# Mutating a nanobody at its modelled interface with TusB

The target is TusB from Enterobacterales: MLYTVSRSPYQDDFNAMLGLISDTDDVLLIQNGVLLGINENRYLIELLRTGAGIYALEADIAARGLIEQISNRVQVIDYKGFVNLTVKHKQNFAW

The starting binder is a 118-residue nanobody: QVQLQESGGGLVQPGGSLRLSCAASGSTSSLFGIGWYRQVPGKERELVATIINGGIEIFADSARGRFTISRGNAKNTVYLQMNNLKPEDTAVYYCWSLAMTGGLRNTWGQGTQVTVSS

Here is the predicted structure of the unmutated complex.
């Protein structure tokens, strides 16, 4: 499953999302959702504990001035990586 | 829901050219991207070329310099011009679209065969 995050979720929604994610899933941070990928973000720590791959779109990071703040634990991808990631999974779900 | 219809596949000699067309219909207002993937039997689908986010063109390394992608006037049709075709380009070519309506939704056409053979 590909989970897409385009905005910061409410705390209850985030806990529900965590309960669904497994180590065979990927999480894609886009738009304002890239804020979950910055250093020392407590939500990122919980996402990493799921064992899922954590990706963020470079264009959305750069547009928000976050290049230096994004965690090295997040895989930053360009648009080519973005479209290939969306095709990799049979199903995706938006938070 | 989006529907995709490909056309333009066929048999061509090495060095030849083909133009593929894809017509998108249905709920097309939320399309983020439209383009082409291809598949050789026994392998995963691979990117060929796509247009996303209102005009950003993305090509696989194998297609760069030989293939071009363009939209029709109505923006619901996408064309793949393939020049200097090689036997390695033989595959089923799938039109692909990505919609962003509360989430990411991929839609695939039924595919069109391109065969490059001497």
């Amino acid at each position: 499953m590909l989970y897409t995050v385009s905005r910061s979720p409410y705390q209850d929604d985030f806990n529900a999302m965590l309960g669904l994610i497994s180590d065979t899933d990927d999480v894609l941070l886009i738009q304002n959702g890239v804020l979950l990928g910055i250093n020392e973000n407590r939500y990122l720590i919980e996402l990493l504990r799921t064992g899922a791959g954590i990706y963020a779109l470079e264009a959305d990071i750069a547009a928000r001035g976050l290049i230096e703040q994004i965690s090295n634990r997040v895989q930053v991808i360009d648009y080519k990586g973005f479209v290939n990631l969306t095709v990799k999974h049979k199903q995706n779900f938006a938070w | 829901q989006v529907q995709l219809q490909e056309s333009g596949g066929g048999l061509v000699q090495p060095g030849g050219s083909l133009r593929l067309s894809c017509a998108a219909s249905g709920s097309t207002s939320s399309l983020f991207g439209i383009g082409w993937y291809r598949q050789v039997p026994g392998k995963e689908r691979e990117l060929v070329a796509t247009i996303i986010n209102g005009g950003i063109e993305i090509f696989a390394d194998s297609a760069r310099g030989r293939f071009t992608i363009s939209r029709g006037n109505a923006k619901n049709t996408v064309y793949l011009q393939m020049n200097n075709l090689k036997p390695e380009d033989t595959a089923v070519y799938y039109c692909w679209s990505l919609a962003m309506t509360g989430g990411l939704r991929n839609t695939w056409g039924q595919g069109t065969q391109v065969t490059v053979s001497s």

The site centres on a helical stretch of the target comprising Y79, K80, F82, V83, N84, T86 and V87. Beside it lie strand residues T4, N92 and A94 and loop residue I30. Numbering is sequential along each chain and follows no antibody scheme.

Every structure and every verdict on binding here is computed, not measured. Each trial mutates the best binder so far, called the incumbent, and is compared with it.

## Trial 1

Two CDR3 mutations are made: L to D at position 98 and G to Y at position 102. L98 rests on target F82 and T86, while G102 grazes target A94.

The pair greatly underperforms in silico. No reliable pose emerges. Burying a carboxylate against a phenyl ring is probably costly, but the bulky tyrosine could also be responsible.

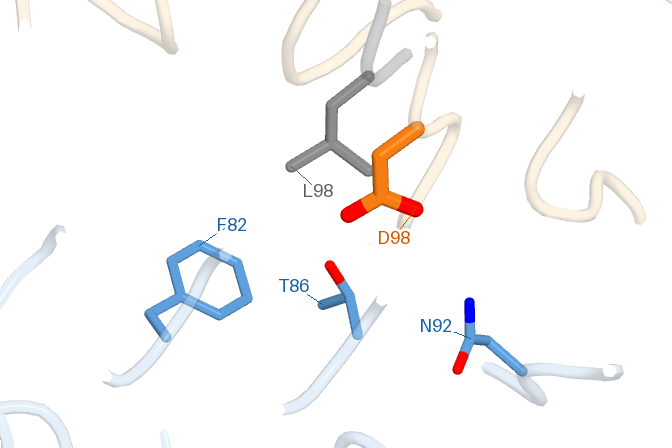
L98D near target F82, T86 and N92, with the old side chain gray, the new one orange and target residues blue. The close-ups each come from a single predicted structure, whose polar contacts are dashed; the text follows the consensus of the predictions, so the two can differ.

## Trial 2

CDR2 receives I to S at position 52 and I to F at position 58. Both isoleucines lie against target Y79, and I58 also meets target K80.

Predicted affinity decreases sharply. The binder cannot be placed with confidence. Serine may strip nonpolar cover from Y79, phenylalanine may crowd it, or both.

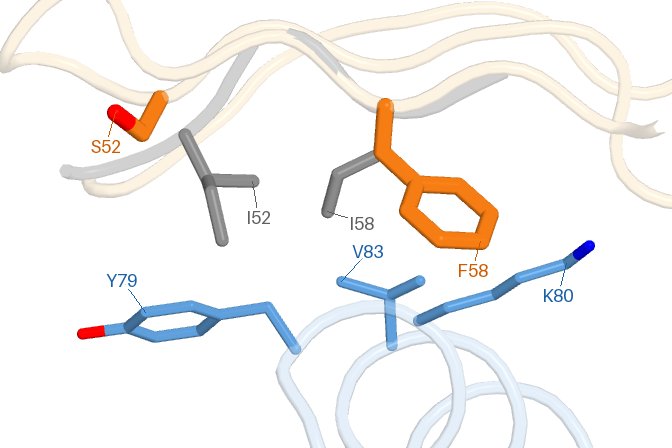
I52S and I58F laid onto the earlier pose, beside target Y79, K80 and V83.

## Trial 3

The mutation is I to L at position 34, a CDR1 residue without persistent target contact.

It is predicted to be harmless but brings no gain, so the incumbent stays. Leucine also remains clear of the target, which probably explains the indifference.

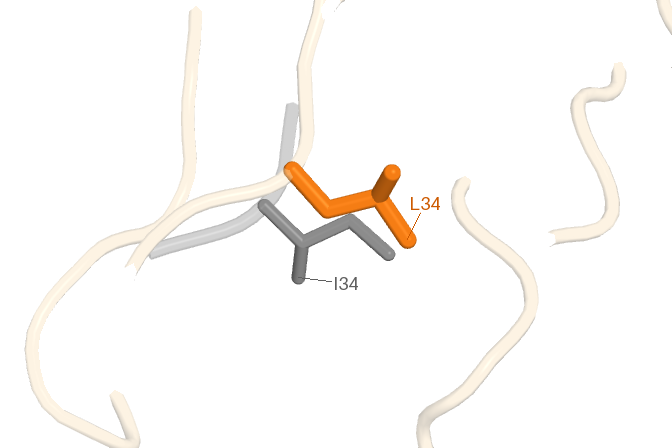
I34L, with no target residue near enough to draw.

## Trial 4

This trial combines F to V at position 32 in CDR1 with W to Y at position 96 in CDR3. F32 leans on target F82, and W96 covers target V83 and V87.

The variant is predicted to bind far more weakly. Its placement is uncertain. Both side chains shrink, plausibly leaving the hydrophobic helix face poorly covered, though their effects cannot be separated.

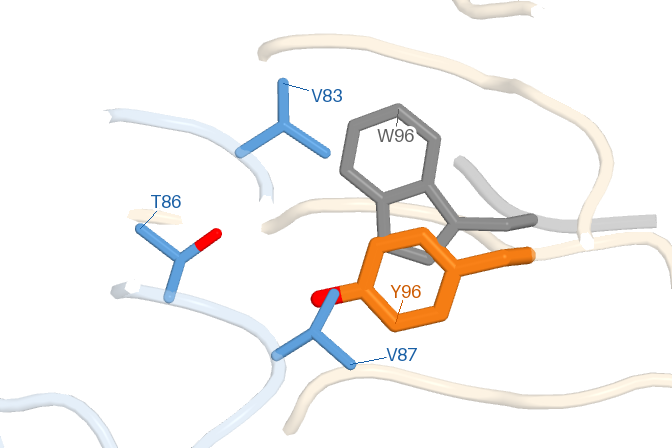
W96Y with target V83, T86 and V87.

## Trial 5

In CDR2, the mutation is F to Y at position 59, where phenylalanine only brushes target K80.

Predicted affinity is essentially unchanged, and the incumbent stands. Tyrosine makes the same marginal contact, so its hydroxyl apparently finds no partner on the target.

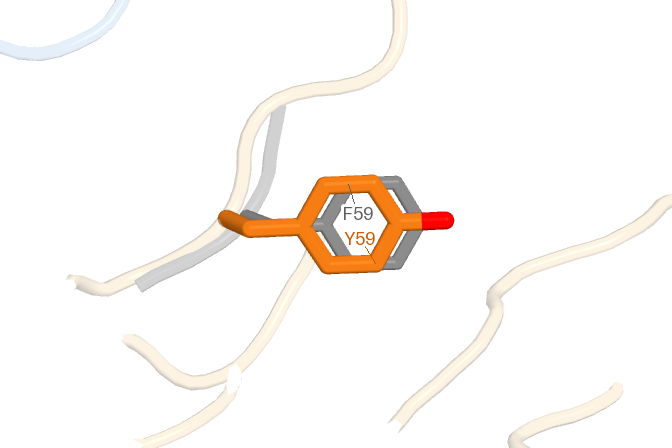
F59Y, with no target residue within drawing range.

## Trial 6

CDR3 takes M to T at position 100 and N to A at position 106. M100 skims target I30, and N106 hydrogen-bonds to the backbone of target T86.

Together they are predicted to be very harmful. No dependable pose results. Alanine lacks the amide that reaches the helix backbone, a possible cause, although threonine may contribute.

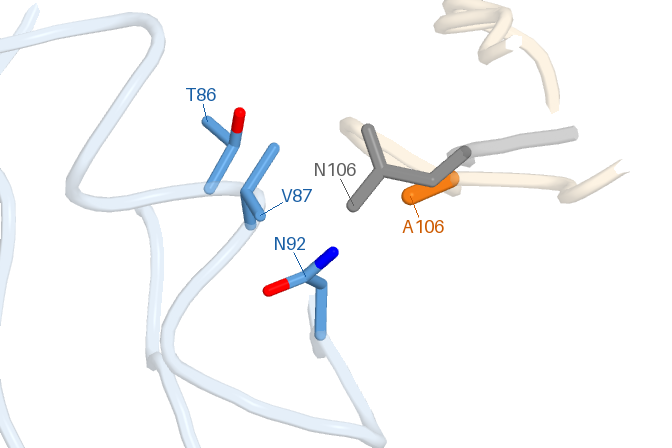
N106A with target T86, V87 and N92.

## Trial 7

The mutation is L to R at position 104 in CDR3. The leucine sits against target T4 and F82, and its backbone hydrogen-bonds to target N92.

Arginine is predicted to impair binding severely. The model settles on no convincing arrangement, suggesting that this partly nonpolar recess cannot accept a long, charged side chain.

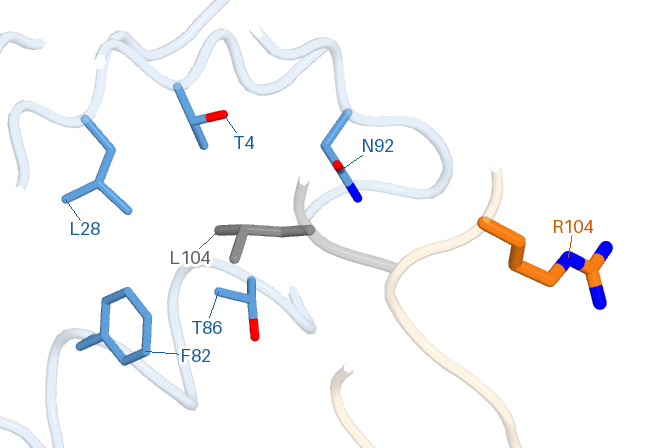
L104R laid onto the earlier pose, among target T4, L28, F82, T86 and N92.

## Trial 8

Next comes L to P at position 104, again replacing the leucine that contacts target T4, F82 and N92.

The variant outperforms the incumbent in silico and replaces it. P104 nestles against target T4, T86 and N92 and keeps the backbone hydrogen bond, while binder M100 now meets target F82. A compact nonpolar ring seems to fit here, though these rearranged contacts do not establish the cause of the gain.

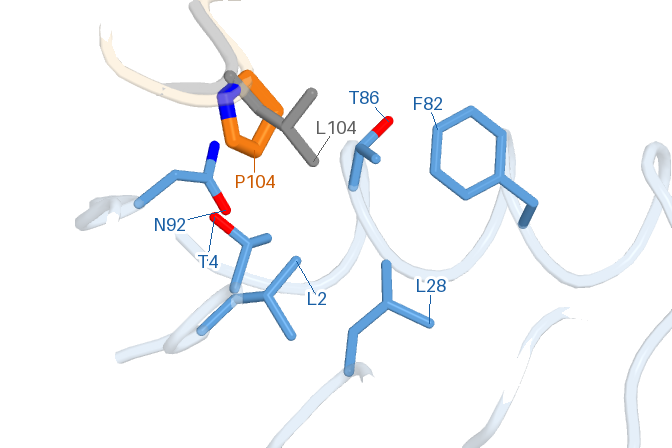
L104P among target L2, T4, L28, F82, T86 and N92.

## Trial 9

The mutation is N to R at position 106, whose amide bonds to the backbone of target T86.

Predicted affinity falls steeply. R106 instead lies along target V87 and K90 and hydrogen-bonds to the backbones of target H89 and K90. Binder F59 loses a backbone hydrogen bond to target K80, so the long side chain may shift the whole binder.

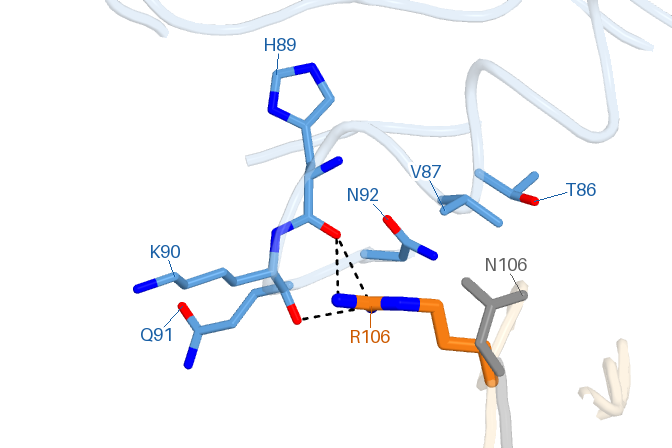
N106R with target T86, V87, H89, K90, Q91 and N92.

## Trial 10

Here N to G at position 106 removes the side chain that reaches the backbone of target T86.

The binder is predicted to bind much more weakly. It has no trustworthy pose. This lone mutation suggests that the asparagine matters, although glycine may also loosen the loop.

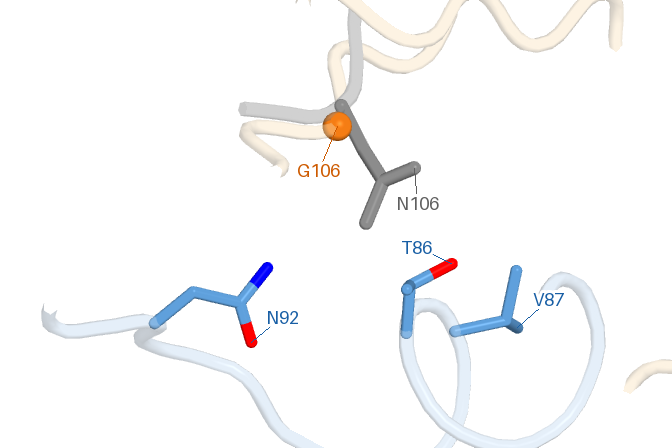
N106G with target T86, V87 and N92.

## Trial 11

The mutation is L to H at position 98, the leucine that starts out against target F82 and T86.

Histidine underperforms by a wide margin in silico. The complex cannot be modelled confidently. As with aspartate, a polar group probably suits this hydrophobic spot poorly.

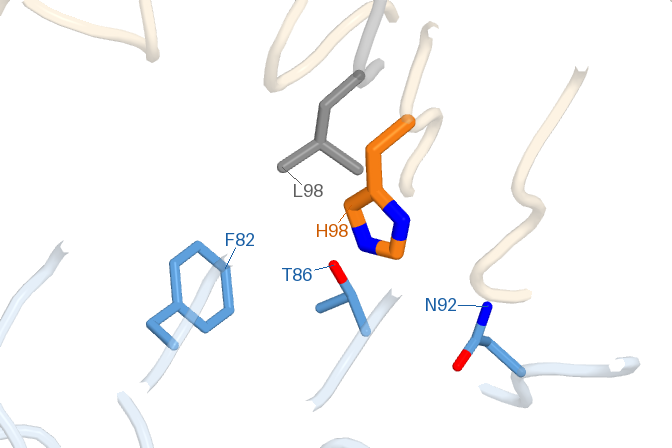
L98H with target F82, T86 and N92.

## Trial 12

With N to T at position 106, a hydroxyl replaces the amide bonded to the backbone of target T86.

The mutation is predicted to be harmful, though less so than glycine or arginine. T106 makes only glancing contact with T86, while binder I52 gains contact with target V83. Threonine is probably too short to reproduce the hydrogen bond.

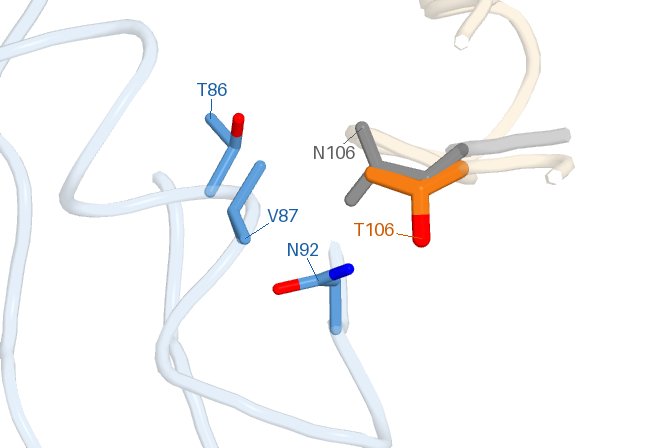
N106T with target T86, V87 and N92.

## Trial 13

This trial pairs I to W at position 58 with G to S at position 102. I58 touches target Y79 and K80, and G102 lies at the edge of target A94.

Predicted affinity decreases greatly. S102 remains peripheral, and W58 keeps only K80. That target lysine loses its backbone hydrogen bond with binder F59 and its salt bridge with binder D61; an unfavourable approach by binder R64 also disappears. Tryptophan's bulk is the likelier cause, but it is not tested alone.

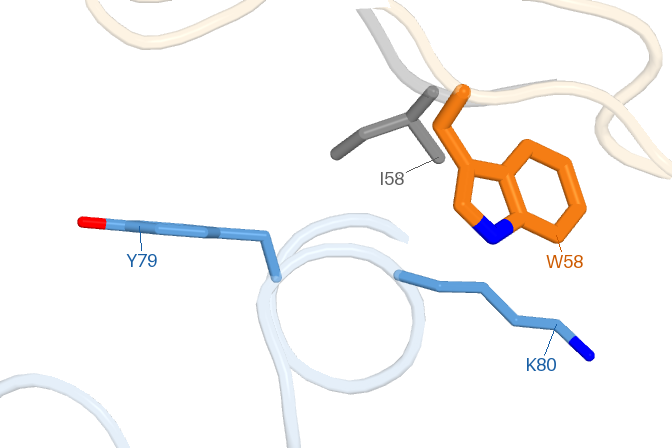
I58W with target Y79 and K80.

## Trial 14

CDR2 receives N to R at position 53 and I to L at position 58. N53 hydrogen-bonds to target Y79, and I58 rests on target Y79 and K80.

The pair is predicted to improve binding and joins P104 in the new incumbent. R53 has no lasting target contact, while L58 lies against target Y79 and V83. Leucine may fit this hydrophobic patch better, but neither mutation can be credited separately.

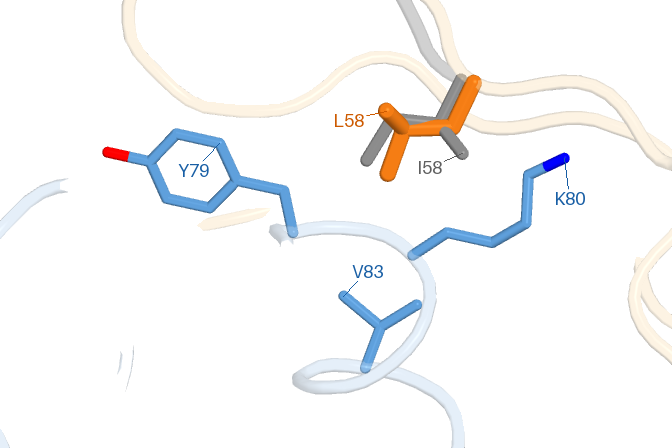
I58L with target Y79, K80 and V83.

## Trial 15

The mutations are I to L at position 52, which touches target Y79, and N to H at position 106, which bonds to the backbone of target T86.

The variant is predicted to bind far more weakly. H106 keeps that bond, adds another to T86 and presses against T86 and V87, while binder L52 and Y37 gain target V83. However, binder F32 loses target Y79 and binder L98 loses target T86. The new contacts may displace more useful ones, with either mutation responsible.

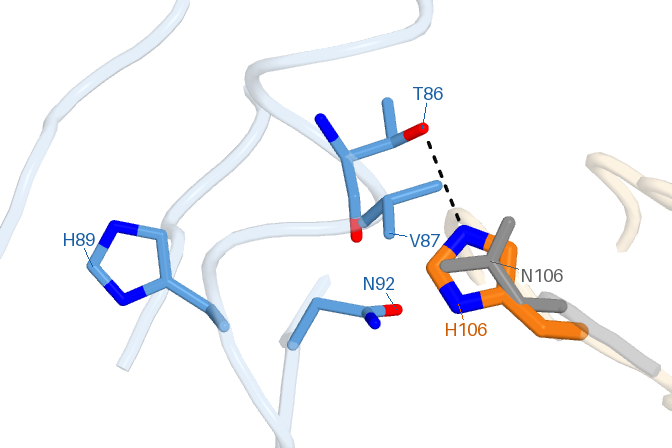
N106H with target T86, V87, H89 and N92.

## Trial 16

This trial makes F to G at position 59 and G to A at position 103. The backbone of F59 hydrogen-bonds to target K80, and G103 lightly touches target T4 and A94.

The combination is predicted to impair binding heavily. G59 leaves the target, and A103 meets target N92, F93 and A94. Binder I52, E57 and P104 gain contacts, but binder Y37, L47 and I56 lose theirs with target N84, K80 and Y79, respectively. Either mutation might have tilted the binder on the helix.

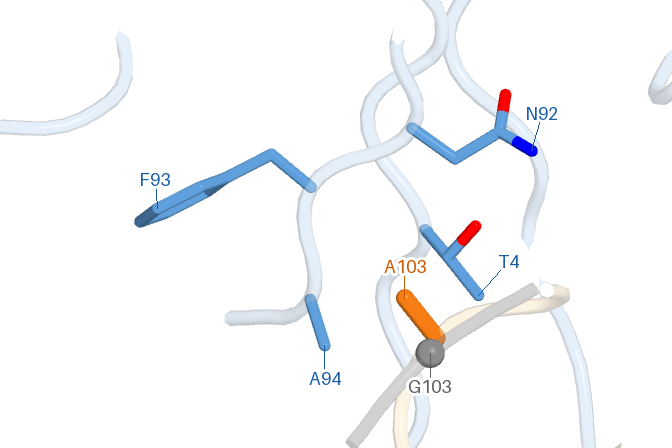
G103A with target T4, N92, F93 and A94.

## Trial 17

The mutation is P to L at position 104, restoring the original residue where proline touches target T4, T86 and N92.

Predicted affinity holds about level, and proline stays. L104 contacts target F82 and N92, while binder M100 loses F82. The two binder positions apparently share the job of covering that ring, and proline's earlier advantage is not evident in this background.

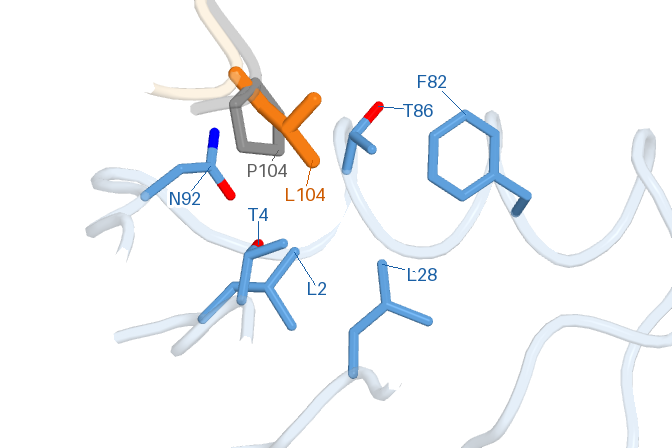
P104L among target L2, T4, L28, F82, T86 and N92.

## Trial 18

Here G to R at position 102 accompanies P to L at position 104. G102 grazes target A94, and P104 meets target T4, T86 and N92.

The variant matches the incumbent in silico without displacing it. L104 lies on target T4 and F82, and binder M100 again gives up F82. R102 scarcely reaches A94, so its charge probably stays in solvent.

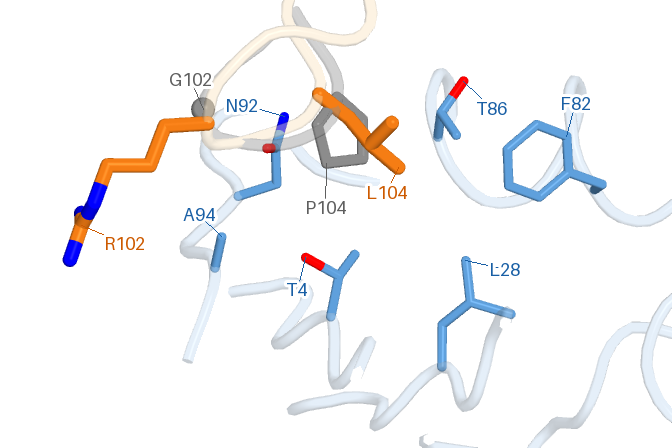
G102R and P104L with target T4, L28, F82, T86, N92 and A94.

## Trial 19

The mutations are I to L at position 34, away from the target, and P to L at position 104, beside target T4, T86 and N92.

The pair is predicted to be neutral, leaving the incumbent in place. L34 stays out of contact. L104 touches target F82 and N92, with a backbone hydrogen bond to N92, and binder M100 loses F82. Two individually tolerated mutations thus appear compatible.

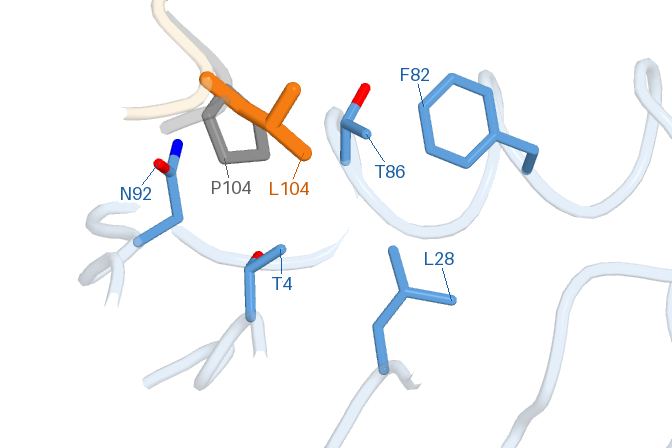
P104L with target T4, L28, F82, T86 and N92.

## The resulting design

The best design overall comes from trial 14: QVQLQESGGGLVQPGGSLRLSCAASGSTSSLFGIGWYRQVPGKERELVATIIRGGIELFADSARGRFTISRGNAKNTVYLQMNNLKPEDTAVYYCWSLAMTGGPRNTWGQGTQVTVSS

It carries N to R at position 53, I to L at position 58 and L to P at position 104. It is predicted to bind more tightly than the starting nanobody, with moderate confidence in the modelled interface.

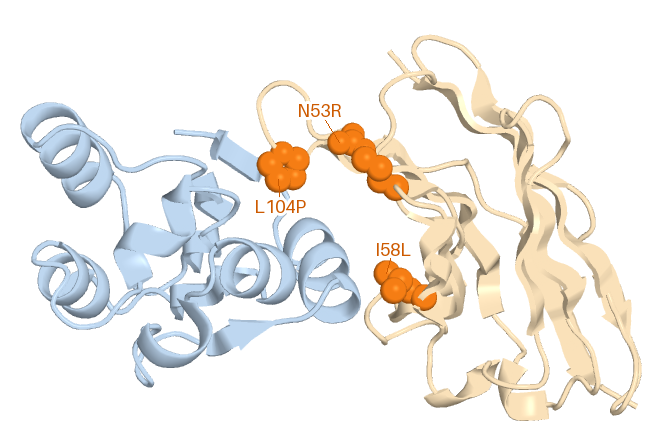
The final complex, with the target pale blue, the binder pale orange and side chains that differ from the start as orange spheres.

## What the target asks of a binder

The predictions favor nonpolar cover along the target helix. Binder I52, I56 and L58 surround target Y79, binder F32 and M100 cover target F82, and binder L98 meets target T86. Binder W96 spans target V83 and V87, with binder W108 also on V87. Position 104 suits proline or leucine.

They also favor keeping the polar contacts: binder D61 and the F59 backbone with target K80, binder Y37 with target N84, and binder N106 with the target T86 backbone. Asparagine outperforms in silico every alternative tried at 106. Binder positions 34, 59 and 102 tolerate leucine, tyrosine and arginine, respectively, without predicted gain.

The predictions argue against polar residues at binder position 98 and arginine at 104. On the weaker evidence of paired mutations, they also discourage aromatics at 58 and smaller side chains at 32, 52 and 96. Added contacts offer no assurance when established ones along the helix are lost.